# Designing a nanobody against ribosome hibernation promoting factor

The target is ribosome hibernation promoting factor from a Latescibacteria bacterium: MRVEITARHFELSDPLRQLVDKWVQKLERFDDRILDCQVVMDVEKHRKVAEVLVNTHGHVLRGKHESHDMYLSLDGAFEKIEAQLKRLGERLKDHRPEQ

The starting nanobody, numbered sequentially along its chain, is: EVQLLESGGGLVQPGGSLRLSCAASGFTFSDYGMSWVRQAPGKGPEWVSGISGNGRYLYYADSVQGRFTISRDNSKNTLYLQMNSLRAEDTAVYYCARAKGRQPSRSSSLGGIASRGQGTLVTVSS

This is the structural model for those sequences.
Amino acid sequence: MRVEITARHFELSDPLRQLVDKWVQKLERFDDRILDCQVVMDVEKHRKVAEVLVNTHGHVLRGKHESHDMYLSLDGAFEKIEAQLKRLGERLKDHRPEQ
Amino acid sequence: EVQLLESGGGLVQPGGSLRLSCAASGFTFSDYGMSWVRQAPGKGPEWVSGISGNGRYLYYADSVQGRFTISRDNSKNTLYLQMNSLRAEDTAVYYCARAKGRQPSRSSSLGGIASRGQGTLVTVSS
Repeated sequence: MRVEITARHFELSDPLRQLVDKWVQKLERFDDRILDCQVVMDVEKHRKVAEVLVNTHGHVLRGKHESHDMYLSLDGAFEKIEAQLKRLGERLKDHRPEQ
Repeated sequence: EVQLLESGGGLVQPGGSLRLSCAASGFTFSDYGMSWVRQAPGKGPEWVSGISGNGRYLYYADSVQGRFTISRDNSKNTLYLQMNSLRAEDTAVYYCARAKGRQPSRSSSLGGIASRGQGTLVTVSS
């Protein structure tokens, strides 16, 4: 899986990068067919925004979260991706092949 | 001895494309993150993009996101920057730089970069 990271209007710290890395490792253990992951973090006045795009199984999944704390925004965005991956995985199992 | 040699710069019209290369030698290339940093005439250095040693993590400044693509070929010890949709404000000397570890430096300060090359000039002008 390739991970693209963009930080807008602030300098990305090592602890934030490590949080992204932890989430990426979790997603890889959950779904080994992820092609790429794009993370955009943005600071707009008092708002910290994180948006995550994941390309897997011919789908582009999107999670976005905004809060006063970038760590919370990253967690929220990635949790939305995780929930969508779980739903996608359940739908693929429900379409079990006849073989 | 660590050596970094940038190439691929030149004169190009707005909207055009260039591909920069950085040939690396004198160290285990895949153990180090790499960065592109540029310096426009009369301005301080600006961090552009970075890539981890194994190529998994790609980092972009907002000003170039969606237009520039960083990559590396660890079998050829070469770092690349594909620059598309070039603008006049992209005019600068572009440097490749080696990080101290497996993650690229994101600092715009050239003093925080362990090693860098001599640079390649990119001029975007009509």

All structures and outcomes here are computed rather than measured, with each mutation judged by how its predicted interface scores.

## Y59->V

Can valine replace the binder's Y59, a CDR2 residue resting against target I5, L12 and R17? The variant is far inferior to the starting design by the score and cannot be placed reliably on the target. Valine is probably too short to cover the surface that the ring spans.

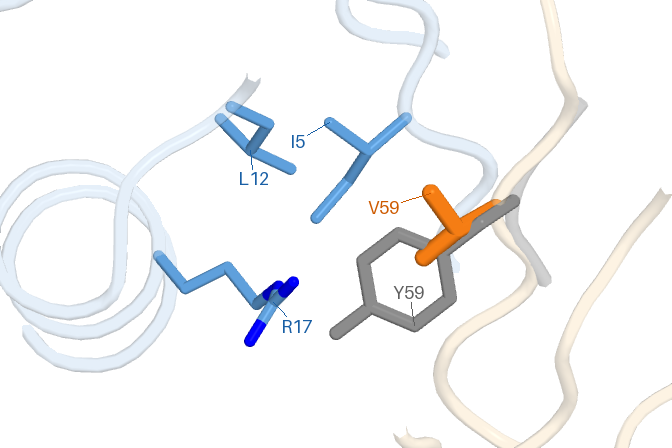
Y59->V beside target I5, L12 and R17, with the old side chain gray, the new one orange and target residues blue. Each close-up shows one of several predicted models, with close polar atoms joined by dashes; a bond that most other predictions lack is treated as absent in the text.

## Y57->N + L58->H

Binder Y57 lies against target V3, I5 and D21 and hydrogen-bonds to D21, while L58 touches target E4 and makes backbone hydrogen bonds with V3 and I5. What if they become asparagine and histidine? The pair is predicted to weaken binding greatly. No dependable pose emerges, and this variant alone cannot apportion the blame.

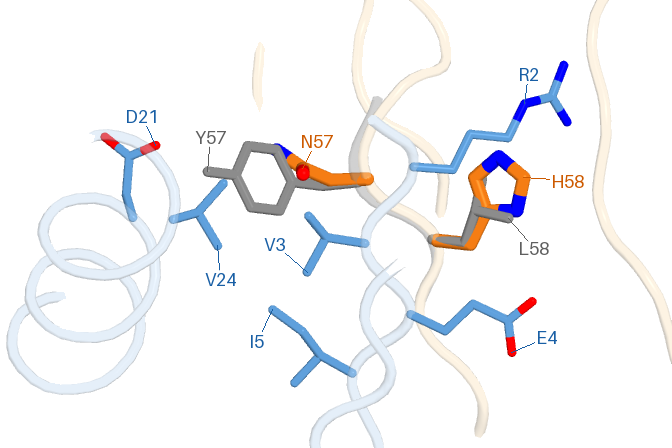
Y57->N + L58->H, overlaid on the earlier pose near target V3, E4, I5 and D21.

## R56->G

Binder R56 forms a backbone hydrogen bond with target V3 and a salt bridge with E28. Will glycine do? The mutation is predicted to be harmful, and the binder's placement becomes uncertain. Glycine may make this stretch of CDR2 too flexible.

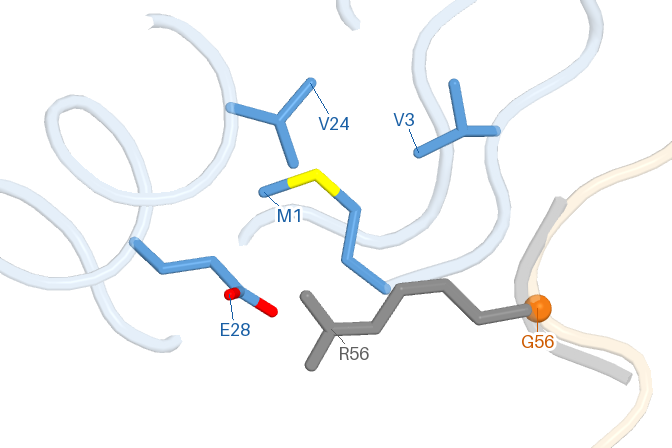
R56->G near target V3, V24 and E28.

## R106->L

In CDR3, binder R106 leans on target L12. How does leucine fare there? It is predicted to be beneficial, and this variant becomes the running best. L106 touches both L12 and R17 of the target, plausibly because a nonpolar side chain suits the first and escapes charge repulsion from the second.

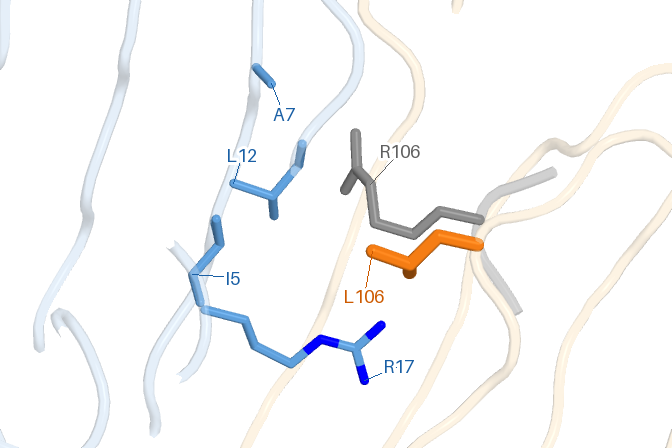
R106->L beside target L12 and R17.

## L58->N + L106->I

Binder L58 now touches target R2 and E4 alongside its backbone bonds, and L106 meets target L12 and R17. What do asparagine and isoleucine change? Together they are predicted to be neutral, so both leucines stay. The same contacts persist, suggesting that position 58 works mainly through its backbone and that 106 accepts either nonpolar shape.

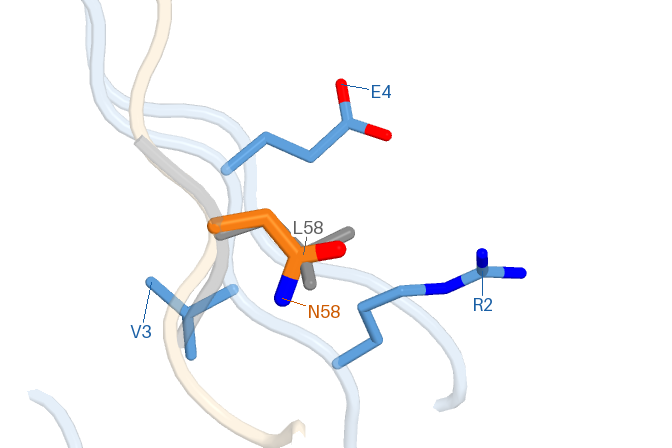
L58->N beside target R2, V3 and E4.

## R56->N

What happens when asparagine replaces binder R56, the salt-bridge partner of target E28? The mutation is predicted to be harmless, though it is not carried forward. N56 keeps the backbone bond to target V3, while the salt bridge disappears, as does the packing of binder Y60 against target E4. The bridge therefore seems dispensable.

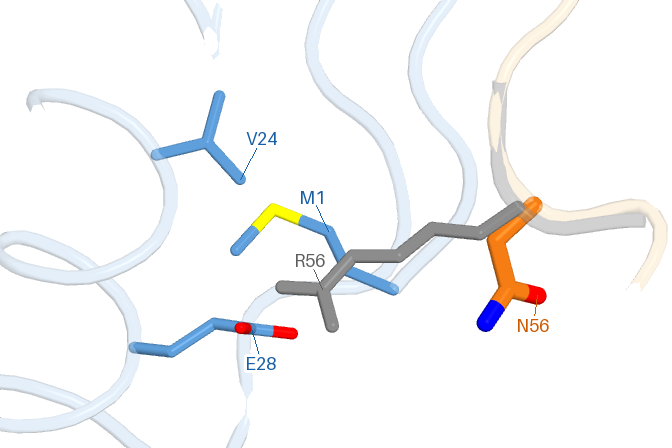
R56->N near target M1, V24 and E28.

## Y57->S

Serine also carries a hydroxyl, so can it stand in for binder Y57 against target V3, I5 and D21? It is predicted to be highly deleterious, leaving no trustworthy pose. Serine likely lacks both the reach to D21 and the bulk to cover the nonpolar pair.

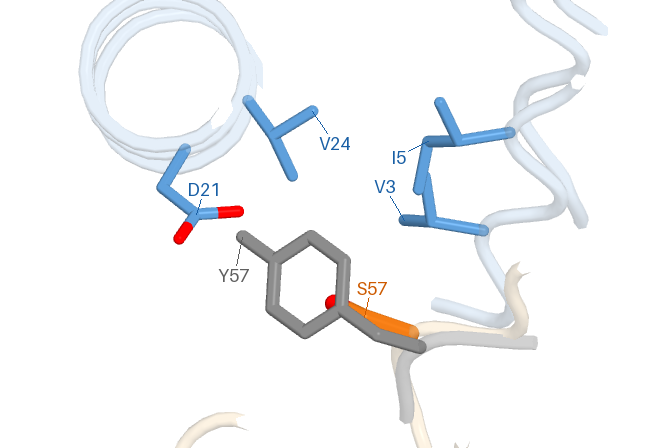
Y57->S near target V3, I5 and D21.

## Y57->N

With binder L58 left intact, can asparagine take over Y57's contacts with target V3, I5 and D21? By the score, this variant is far inferior to the running best, and its position is unresolved. Y57->N could thus explain the earlier double mutation's result by itself, probably through loss of the ring.

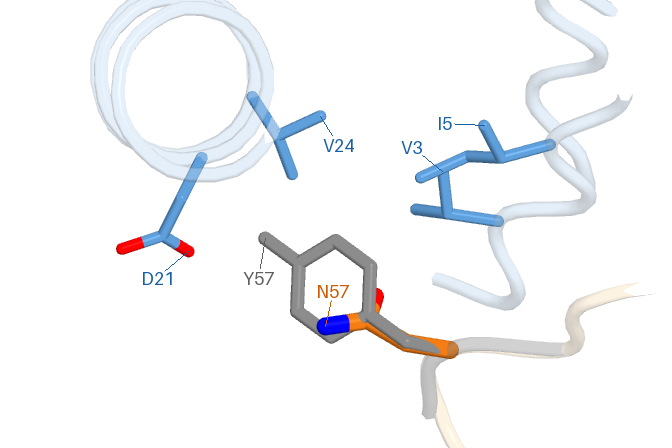
Y57->N, superimposed on the earlier pose near target V3, I5 and D21.

## Y57->R

Binder Y57 hydrogen-bonds to the target's acidic D21. What would a positive charge do here? Arginine is predicted to weaken binding. R57 forms a salt bridge with D21 and touches target V3 and V24, but no longer I5. Charge pairing apparently does not make up for the ring's fit.

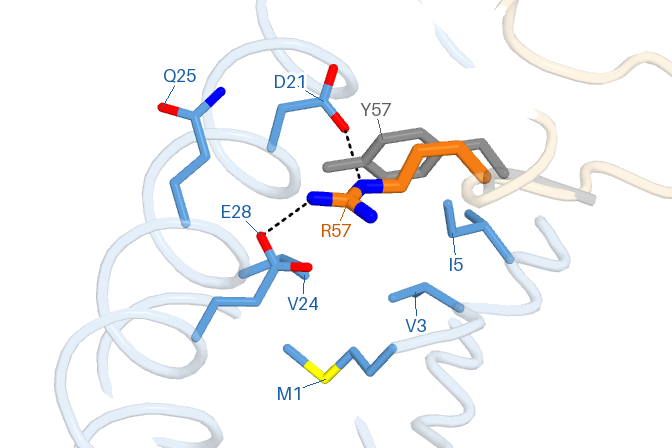
Y57->R among target V3, I5, D21 and V24.

## R56->K

Binder R56 bonds to the backbone of target V3 and pairs with E28. Does it matter if lysine supplies the charge? The variant is superior by the score and becomes the running best, carrying K56 and L106. Lysine makes the same interactions, so the contacts do not explain the gain.

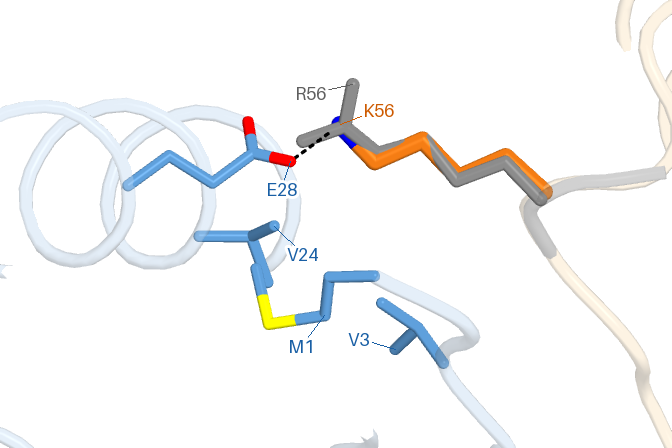
R56->K near target V3, V24 and E28.

## S52->D + A114->D

Neither binder S52 in CDR2 nor A114 in CDR3 touches the target consistently. Can aspartates there make a difference? The pair is predicted to strengthen binding, and both join the running best. Neither gains a lasting contact, so the effect may be indirect, and it cannot be assigned to either mutation alone.

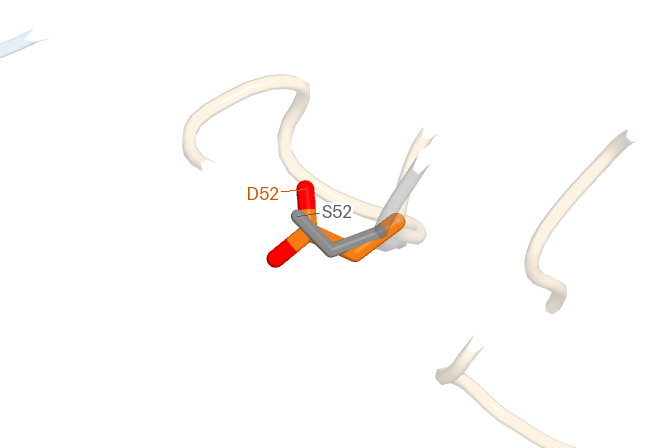
S52->D, with no target residue close enough to be drawn.

## K56->R + Y57->R

Binder K56 pairs with target E28, and Y57 sits on target V3, I5 and D21. How do adjacent arginines fare? They are predicted to be very harmful. R56 keeps only the backbone bond to V3, while R57 bridges to D21 and touches V3 and V24 but misses I5. Arginine has been inferior to the current residue at each position separately, so the costs plausibly combine.

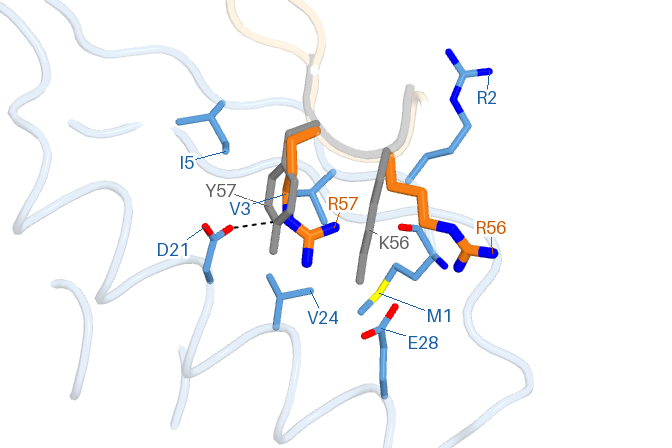
K56->R + Y57->R near target V3, I5, D21, V24 and E28.

## Y57->D

What about aspartate in place of binder Y57, facing target V3, I5 and D21? This is predicted to weaken binding sharply, and no convincing arrangement is found. Besides removing the ring, it would put a negative charge near D21, where repulsion is likely.

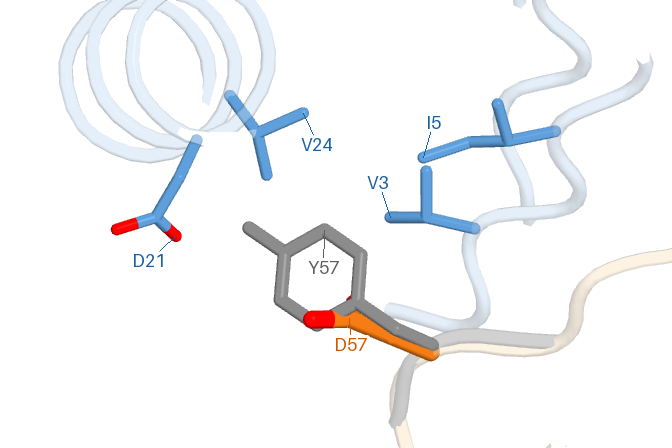
Y57->D, laid over the earlier pose near target V3, I5 and D21.

## Y57->N + S107->R

Binder S107 only grazes target E11, whereas Y57 engages target V3, I5 and D21. What if arginine at 107 accompanies asparagine at 57? The combination is predicted to be strongly deleterious, with no reliable pose. Losing Y57 is the likely cause, given the result for asparagine alone, and R107's own effect remains unknown.

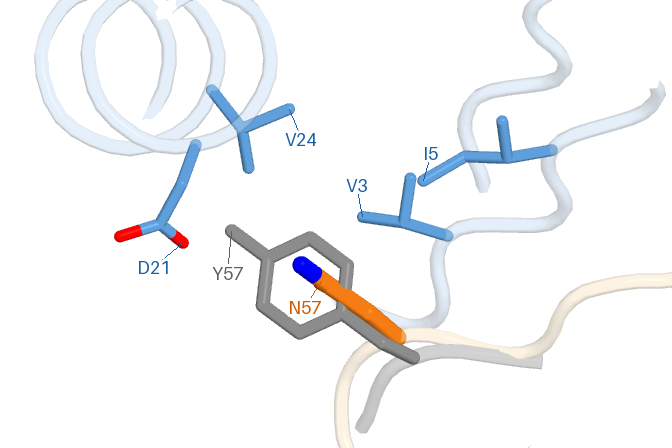
Y57->N beside target V3, I5, D21 and V24.

## K56->G

With L106 and both new aspartates present, can glycine replace binder K56, which holds target V3 and E28? The variant is inferior by the score. The backbone bond to V3 survives and the salt bridge goes. Since asparagine loses that bridge without penalty in an earlier design, flexibility again seems the likelier cost.

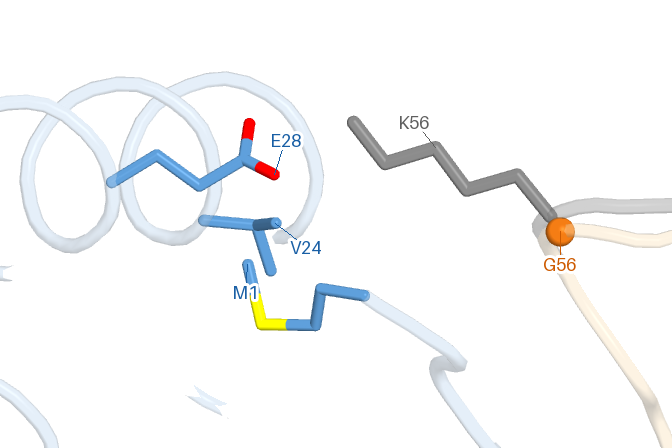
K56->G near target M1, V24 and E28.

## Y57->L

Is nonpolar leucine enough where binder Y57 meets target V3, I5 and D21? It is predicted to be severely harmful. L57 touches only V3, suggesting that this site needs tyrosine's reach and perhaps its hydroxyl as well as a nonpolar surface.

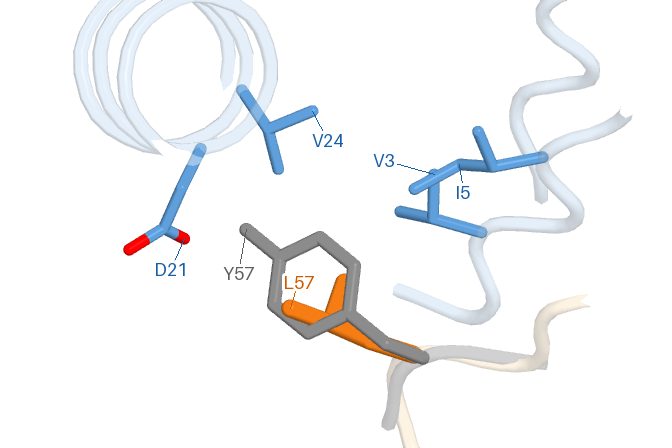
Y57->L near target V3, I5 and D21.

## The final design and what the target wants

The overall best carries S52->D + R56->K + R106->L + A114->D. It is far superior to the start by the score, and its interface is predicted with moderate confidence.

Its sequence is: EVQLLESGGGLVQPGGSLRLSCAASGFTFSDYGMSWVRQAPGKGPEWVSGIDGNGKYLYYADSVQGRFTISRDNSKNTLYLQMNSLRAEDTAVYYCARAKGRQPSLSSSLGGIDSRGQGTLVTVSS

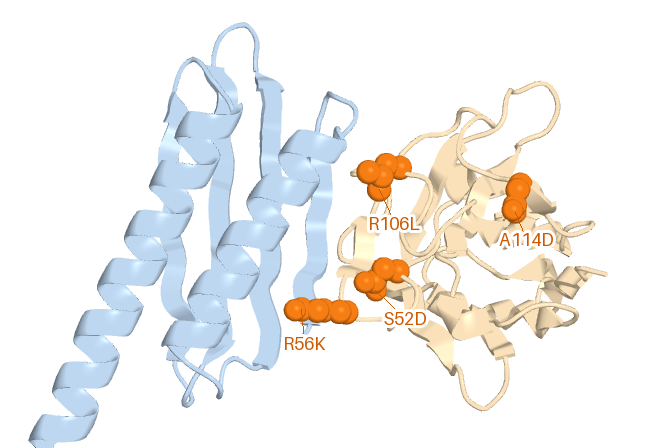
The final complex, with the target pale blue, the binder pale orange and the side chains that differ from the start as orange spheres.

The predictions favor a binder whose backbone at 56, 58 and 60 hydrogen-bonds to the target strand at V3 and I5, with tyrosines in between. Binder Y57 covers target V3 and I5 while bonding to D21, and Y59 spans target I5, L12 and R17. Binder D62, Q65 and Q103 also meet target R8, T6 and R17 respectively, though their importance is untested.

At binder position 56, lysine does best among the residues tried, with arginine and asparagine tolerated. Position 106 favors a nonpolar side chain such as leucine, which in the final model rests on target R17. Position 58 appears more forgiving, and aspartates at 52 and 114 are predicted to help when introduced together. The changes to avoid, by these predictions, are glycine at 56, valine at 59, and small polar, charged or aliphatic replacements for Y57.